Q: Which surface of the target, a DUF4351 domain-containing protein from Candidatus Viridilinea mediisalina, does this 79-residue minibinder cover?

Target: MKLLDVDRAMLDASSNPVAMVVLLHRDAQETRGKPEERMQRKLAHFRSFFRKGYRAEDLRLLYRLLDQLLRLNEYMNEQVRATMHQIEQEEVEMDTFVTSIEELAAKEGEARGLVKGLTQGQAALLLHQVERRFGPPPPEVQQRVATLAADELLALAEALFVFASMDDVKAWLKL

Starting binder: QSIKEEFREVVDLLVALLKSTNSFGDPAFVDEAFDIIKFNAEDLYEEDDDDDVDDDDLEEILEEFLEEFMEAVEELINQ

This is the structural model for those sequences.
Amino acid sequence: MKLLDVDRAMLDASSNPVAMVVLLHRDAQETRGKPEERMQRKLAHFRSFFRKGYRAEDLRLLYRLLDQLLRLNEYMNEQVRATMHQIEQEEVEMDTFVTSIEELAAKEGEARGLVKGLTQGQAALLLHQVERRFGPPPPEVQQRVATLAADELLALAEALFVFASMDDVKAWLKL
Amino acid sequence: QSIKEEFREVVDLLVALLKSTNSFGDPAFVDEAFDIIKFNAEDLYEEDDDDDVDDDDLEEILEEFLEEFMEAVEELINQ
Repeated sequence: MKLLDVDRAMLDASSNPVAMVVLLHRDAQETRGKPEERMQRKLAHFRSFFRKGYRAEDLRLLYRLLDQLLRLNEYMNEQVRATMHQIEQEEVEMDTFVTSIEELAAKEGEARGLVKGLTQGQAALLLHQVERRFGPPPPEVQQRVATLAADELLALAEALFVFASMDDVKAWLKL
Repeated sequence: QSIKEEFREVVDLLVALLKSTNSFGDPAFVDEAFDIIKFNAEDLYEEDDDDDVDDDDLEEILEEFLEEFMEAVEELINQ
């Protein structure tokens, strides 16, 4: 099967991160010399990230690939960052999680850190909450939390409200 | 802000993505395919005079590399 010959509608429907790489590559080719169209496709892909169910590690990598493969000048990058903030406001009913990503990216002034910061920041926040409630988390807990996908981090955050001890954290993480 | 560094970052991101997706089953085979991809990527920018490479050249190099990346992924899937 030739990946570049796959119908775009099938790629758009896929939750496989490789399908997104194919889409980014095709869009880079199609928008060469068309910066306004490239900006719109970049934003459409960013909006789709909220709906595709990617693991946090994959999402982090795809966001950096989105930035590197759909390259724009600095003026348009500022427009993209502003619009990404608006998209986050529109797409997420669990707003604190996504708003925190936007705020972290804005403080650093670099769009390329947005997705990388989200998962790392959430893991750190969760580990801080665990430490405040149950004492210093052991290394196996720290390492397991660092590998969790974004949806798993959200699920752990909600479960943490009802945990009584570090043993509950370990059981949830299957340690 | 070297063009070589930007290209290498894309290569590393794509390799990391393949390893992370765990789509191909055999970790040793996946590692071997990744080494092939990285080796081919290094051939694409062997020029010593990288300071003269601009963004248009980077996009052309990236396009050629991504076609090789897609071929490597197709070989992994067809295994």

A: A mostly helical, hydrophobic patch bordered by arginines. Binder helix 1 lies against target Leu61 and Leu65, while helix 3 covers target Val21, His25 and Leu69. All structures and binding effects here are computed, and none are measured.

Q: Binder Ser20 hydrogen-bonds to target Arg55 and Asp58, and binder Glu63 to target Gln29, with a salt bridge to Arg32. If we make S20T and E63M, do we lose affinity?

A: Yes, predicted affinity falls. Thr20 loses the side-chain bond to Arg55, and Met63 trades its polar contacts for packing against target His25 and Ala28. Either loss could be responsible.

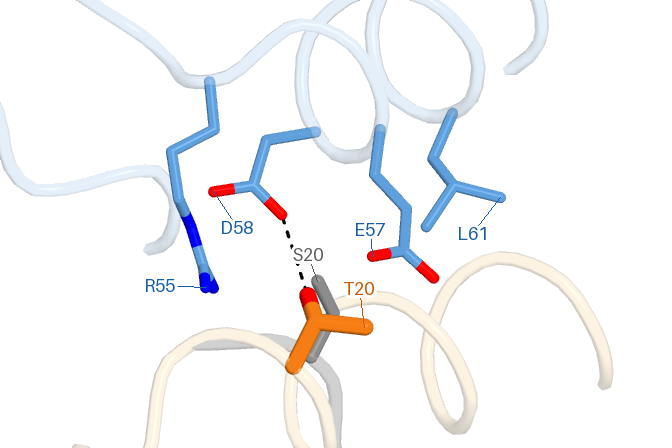
S20T beside target Arg55 and Asp58, with the old side chain gray, the new one orange and target residues blue. Dashes in these pictures mark polar contacts in a single prediction; the text follows the consensus of the predictions, so the two can differ.

Q: Binder Glu46 has no steady contact, and binder Ile77 grazes target Leu3. Are E46D and I77Q tolerated without loss of affinity?

A: Yes, and predicted affinity even improves, making this variant the current lead. The binder shifts, with Asp46 in helix 2 forming a salt bridge to target Arg32 and Gln77 making no lasting contact. The new placement may suit the positive border, though neither mutation can be credited alone.

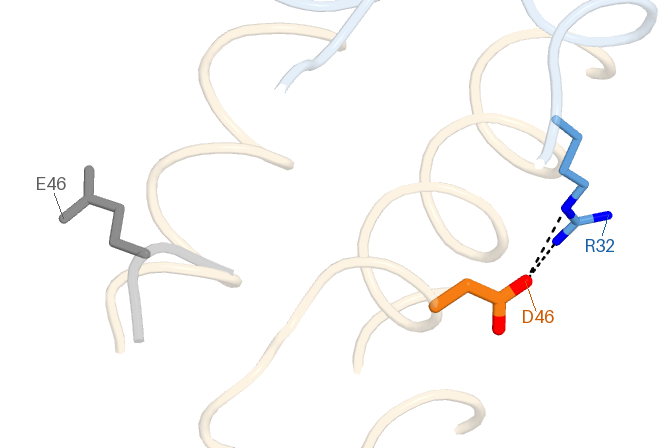
E46D beside target Arg32, with the old binder laid onto the new pose.

Q: Binder Thr21 touches target Pro17 and Val18, and binder Asp43 pairs with target Arg38. Do T21S and D43Y improve complementarity?

A: No, modelled binding is essentially unchanged, so neither is kept. Ser21 still touches Pro17 and Tyr43 hydrogen-bonds to Arg38, which may be adequate substitutes.

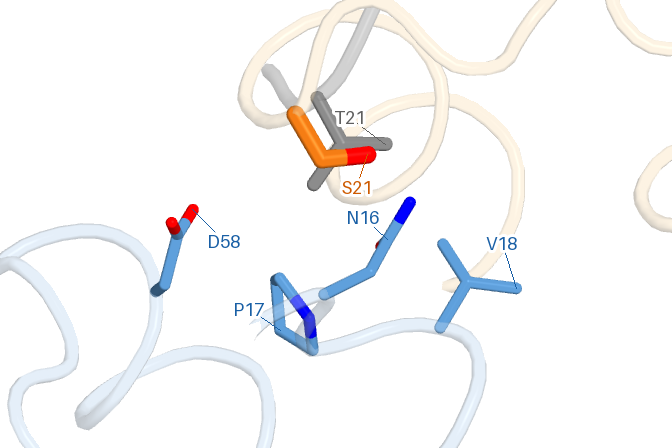
T21S beside target Pro17 and Val18.

Q: Binder Glu32 rests against target Val22. If the binder carried E32F, plus T21I at the contact with target Pro17 and Val18, would binding get stronger?

A: No, it is predicted to weaken greatly. Phe32 reaches target Leu3, Leu4, Val21, Val22 and His25, but Ile21 keeps only Val18, and helix 1 loses other contacts. The added bulk may unseat that helix.

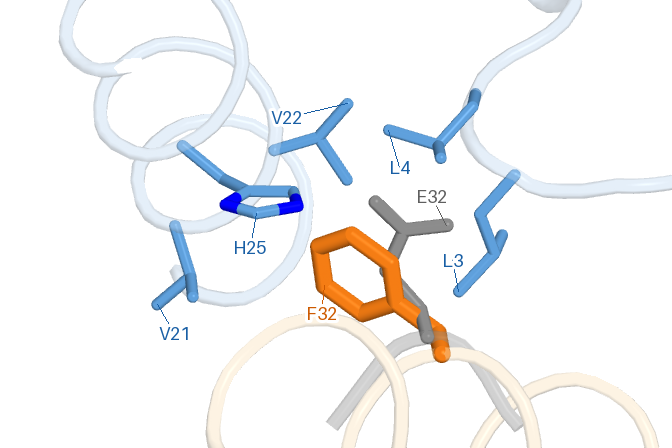
E32F among target Leu3, Leu4, Val21, Val22 and His25.

Q: Binder Asn40 touches target Leu69 and hydrogen-bonds to Arg71 and the Gln68 backbone, while binder Ser20 bonds to target Arg55 and Asp58. If we make S20T and N40Q, do we lose affinity?

A: Yes, predicted affinity falls sharply. Thr20 keeps both bonds, but Gln40 has no steady partner and the binder moves. The pair may disturb how this lead sits, with each mutation's share unclear.

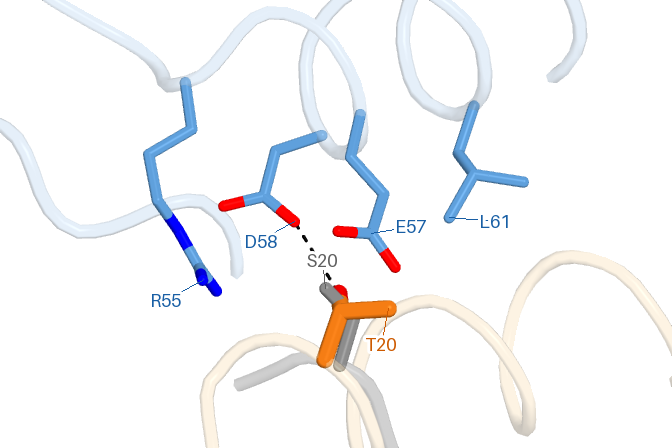
S20T beside target Arg55, Glu57 and Asp58.

Q: Binder Leu13 lies against target Arg64 and Leu65, and binder Leu44 against target Arg71. Are L13A and L44F tolerated?

A: No, much of the predicted affinity is lost. The variant cannot be placed reliably, so its contacts are unknown. Alanine might leave a hollow, or phenylalanine might crowd the edge.

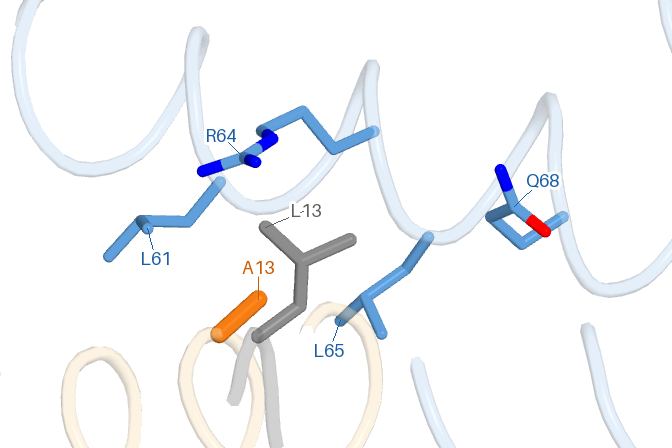
L13A beside target Arg64 and Leu65.

Q: Binder Phe29 touches target Val18, while binder Phe65 has no regular partner. Do F29Y and F65L improve complementarity?

A: Yes, predicted binding improves, and this becomes the current lead. Tyr29 spreads across target Asn16, Val18, Ala19 and Val22, while Leu65 stays off the target. A ring with a polar tip may suit this partly polar patch, but F65L could contribute indirectly.

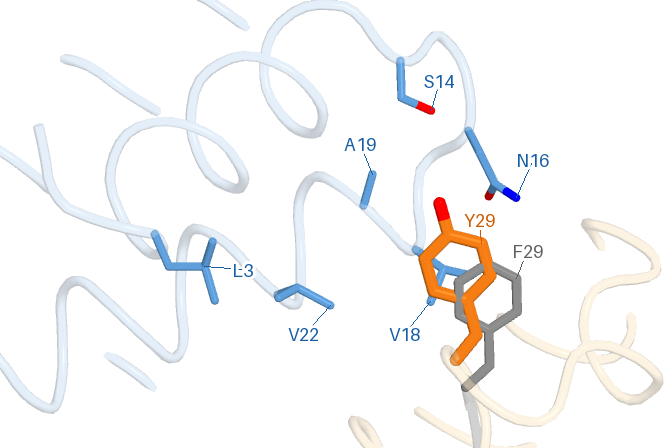
F29Y beside target Asn16, Val18, Ala19 and Val22.

Q: Binder Glu6 now only brushes target Gln68 and Arg71, and binder Asn40 touches target Leu69. With E6R and N40Q, would binding get stronger?

A: No, it is expected to stay about the same, so the current lead stands. Gln40 keeps the Leu69 contact, so glutamine appears acceptable here. Arg6 lies against Arg71, where packing may offset repulsion between like charges.

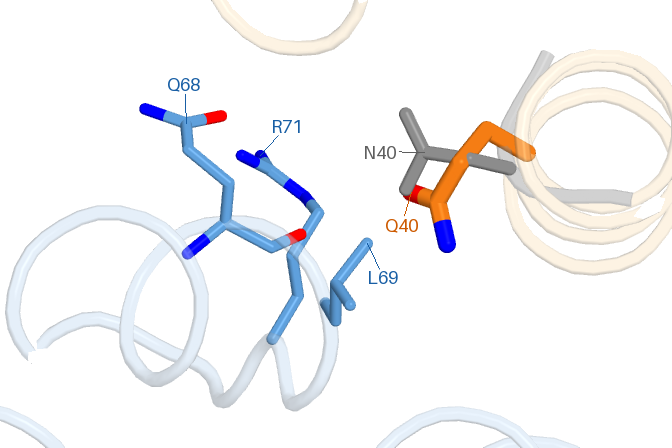
N40Q beside target Gln68, Leu69 and Arg71.

Q: Binder Glu32 touches target Val22 and forms a salt bridge with Arg26, while binder Tyr45 has no stable contact. If we make E32A and Y45R, do we lose affinity?

A: No, predicted affinity holds, though the variant is not adopted. Ala32 touches target Leu3, and Arg45 finds no partner. The salt bridge seems dispensable, perhaps because neighbouring contacts adjust.

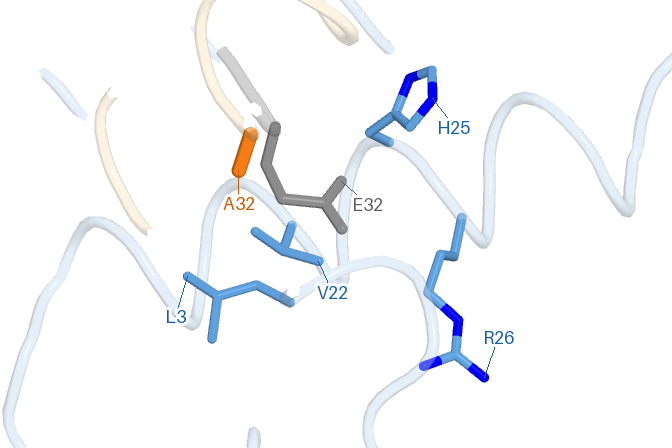
E32A beside target Leu3, Val22 and Arg26.

Q: Binder Ser20 bonds to target Arg55 and Asp58, and binder Phe39 covers target His25, Ala28 and Gln29. Are S20D and F39L tolerated?

A: No, computed affinity drops. Asp20 pairs with Arg55 but sits near the negative Asp58, and Leu39 reaches only His25. Repulsion, reduced packing or both could explain it.

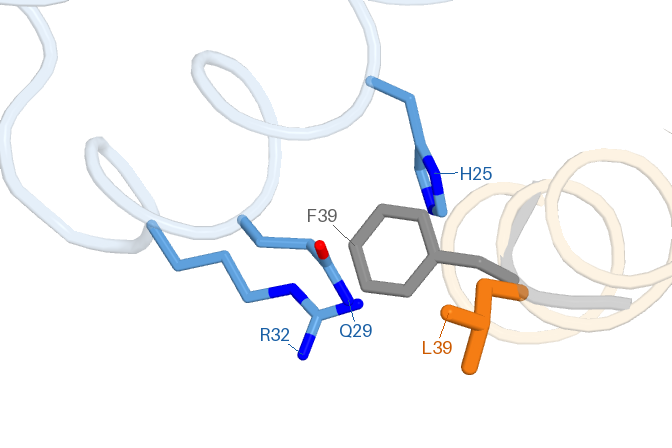
F39L beside target His25 and Gln29, with the old binder laid onto the new pose.

Q: Binder Glu9 pairs with target Arg64 and hydrogen-bonds to Gln68, while binder Asn40 meets target Leu69. Do E9M and N40D improve complementarity?

A: No, modelled binding worsens greatly. Met9 merely rests against Gln68, Asp40 loses steady contact, and the binder shifts. Losing the salt bridge may be costly, as may placing a charge near a leucine.

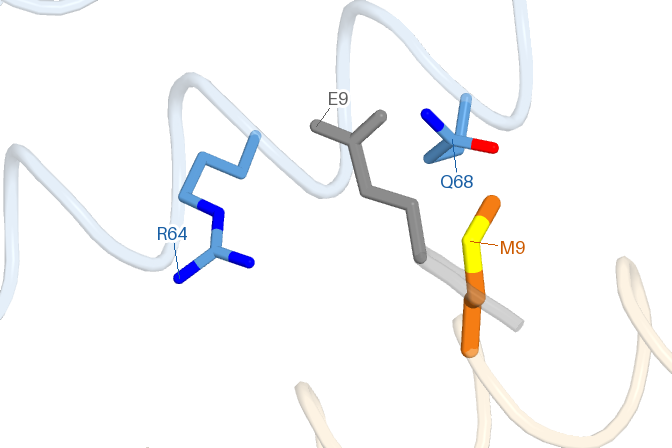
E9M beside target Arg64 and Gln68.

Q: Binder Tyr29 covers target Asn16, Val18, Ala19 and Val22, while binder Glu47 has no consistent contact. With Y29P and E47S, would binding get stronger?

A: No, it is predicted to be far weaker. Neither new residue engages the target, and the binder repositions. Proline removes the aromatic surface and may also distort helix 2.

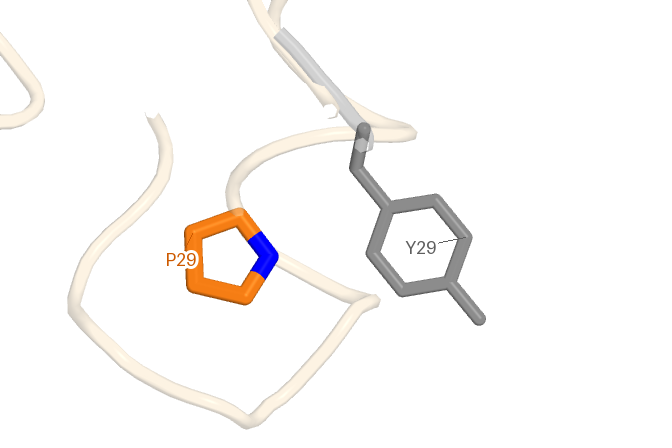
Y29P, with the old binder laid onto the new pose and no target residue close enough to draw.

Q: Binder Glu32 meets target Val22 and Arg26, and binder Asn40 meets target Leu69. If we combine E32A and N40Q, do we lose affinity?

A: No, predicted affinity is kept, as is the current lead. Ala32 again touches target Leu3, and Gln40 skims Leu69 and Arg71. New salt bridges, from binder Glu6 and Glu42 to target Arg71 and Arg32 respectively, may compensate.

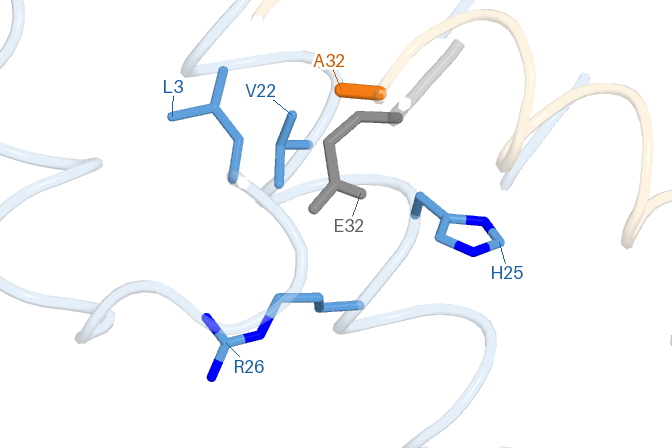
E32A near target Leu3, Val22, His25 and Arg26.

Q: Binder Ala16 touches target Leu61, and binder Ile36 sits among target Val21, His25 and Leu69. Are A16I and I36L tolerated?

A: No, predicted affinity declines. Ile16 gains no new partner, and Leu36 loses Val21. Leucine's different branching may fit less well, or position 16 may lack room.

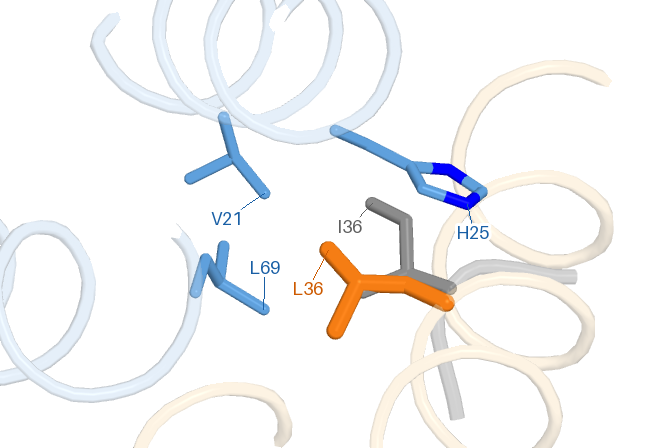
I36L among target Val21, His25 and Leu69.

Q: Binder Glu9 engages target Arg64 and Gln68, and binder Ser23 hydrogen-bonds to target Asn16. Do E9Q and S23D improve complementarity?

A: No, computed binding is far worse. The hydrogen bonds to Gln68 and Asn16 survive, but neutral Gln9 cannot form the Arg64 salt bridge. That suggests the charge matters, although Asp23 may also do harm.

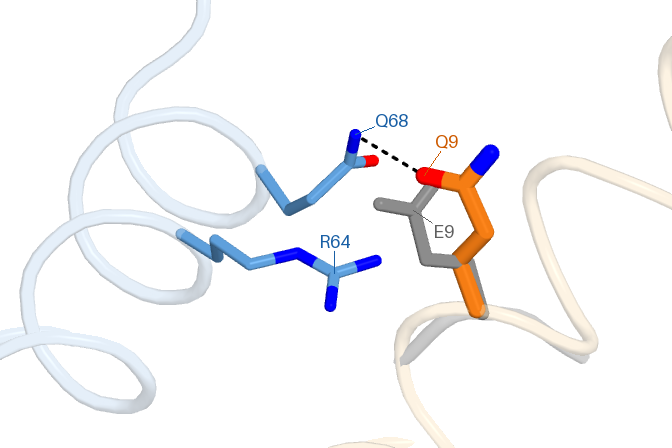
E9Q beside target Arg64 and Gln68.

Q: Binder Leu17 and Thr21 both touch target Pro17 and Val18, and the leucine also meets Asp58 and Leu61. With L17M and T21A, would binding get stronger?

A: No, it is expected to stay about level, and neither is carried forward. Met17 adds target Val21, Leu62 and Leu65, but both positions lose Val18. The gains and losses may cancel.

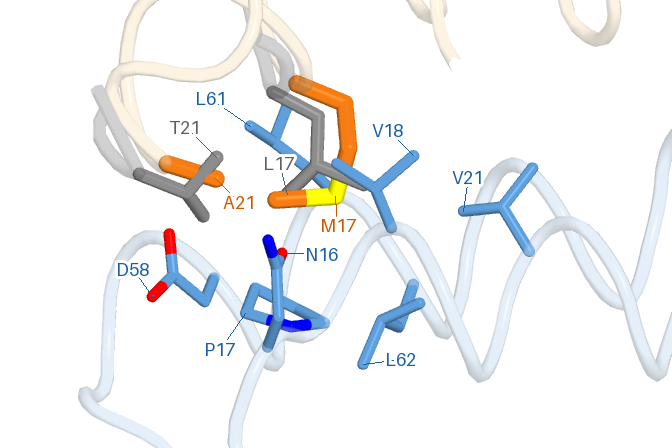
L17M and T21A near target Pro17, Val18, Val21 and Leu62.

Q: Binder Leu17 spans target Pro17, Val18, Asp58 and Leu61, and binder Tyr29 covers the patch around target Ala19. If we make L17Q and Y29F, do we lose affinity?

A: No, predicted affinity is kept, without displacing the current lead. Gln17 touches Leu61 and hydrogen-bonds to Asp58, while Phe29 retains target Val18 and Val22. The new bond may offset lost packing, or the tyrosine hydroxyl may matter little.

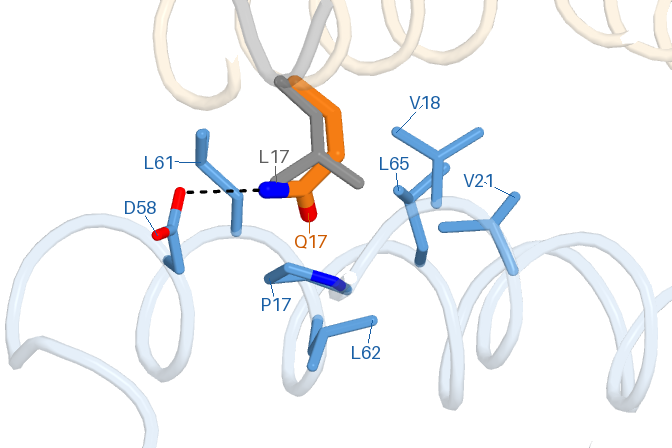
L17Q beside target Pro17, Val18, Asp58 and Leu61.

Q: Binder Ser23 bonds to target Asn16, and binder Asp43 now pairs with target Arg32. Are S23T and D43E tolerated?

A: No, the predicted loss is large. Thr23 only grazes target Asn16 and Pro17, Glu43 loses the salt bridge, and the binder shifts. Both mutations preserve the chemistry, so geometry is the likely problem.

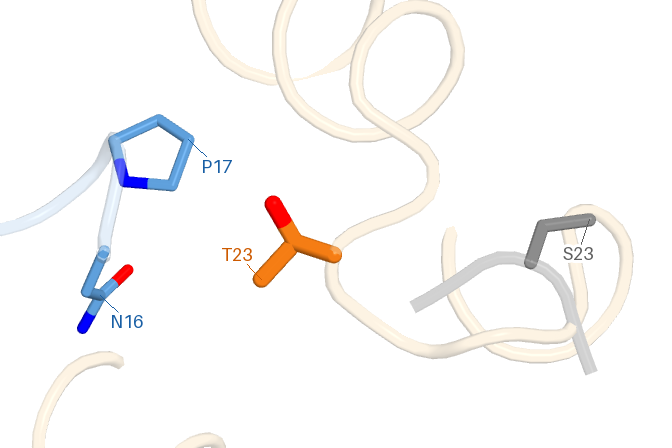
S23T beside target Asn16 and Pro17, with the old binder laid onto the new pose.

Q: Which design comes out best overall?

A: The one carrying F29Y, E46D, F65L and I77Q. It is predicted to bind far better than the start, through a confidently modelled interface built on helices 1 and 2.

Final binder: QSIKEEFREVVDLLVALLKSTNSFGDPAYVDEAFDIIKFNAEDLYDEDDDDDVDDDDLEEILEELLEEFMEAVEELQNQ

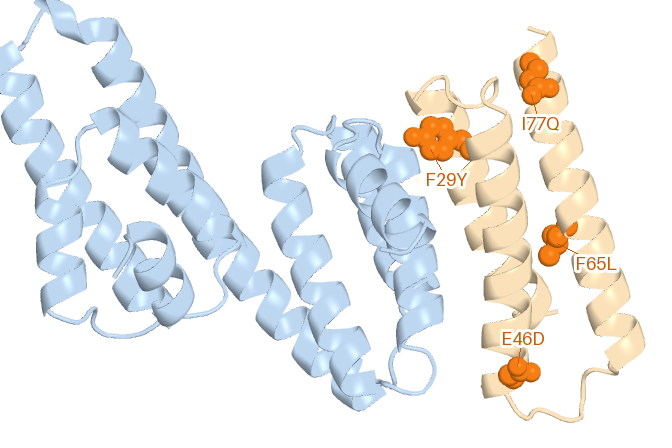
The final complex, with the target pale blue, the binder pale orange and side chains that differ from the start as orange spheres.

Q: What does this target want from a binder?

A: The predictions favor a hydrophobic centre, with binder Leu13, Leu14, Ala16 and Leu17 over the target's Leu61 and Leu65 patch, and binder Ile36 against target Val21 and Leu69. They also favor aromatic rings at binder positions 29 and 39, facing target Val18 and His25.

Around that centre, they favor acids that reach arginines: binder Glu9 for target Arg64, and binder Asp43 and Asp46 for target Arg32. Small hydrogen-bonding serines suit binder positions 20 and 23, while positions 17, 21, 32 and 40 accept some substitutions.

Because the mutations come in pairs, individual preferences remain inferences. Still, the predictions argue against neutralizing binder Glu9, shrinking Leu13 or Phe39, putting proline at 29, enlarging those serines, or adding hydrophobic bulk at 21 and 32 together.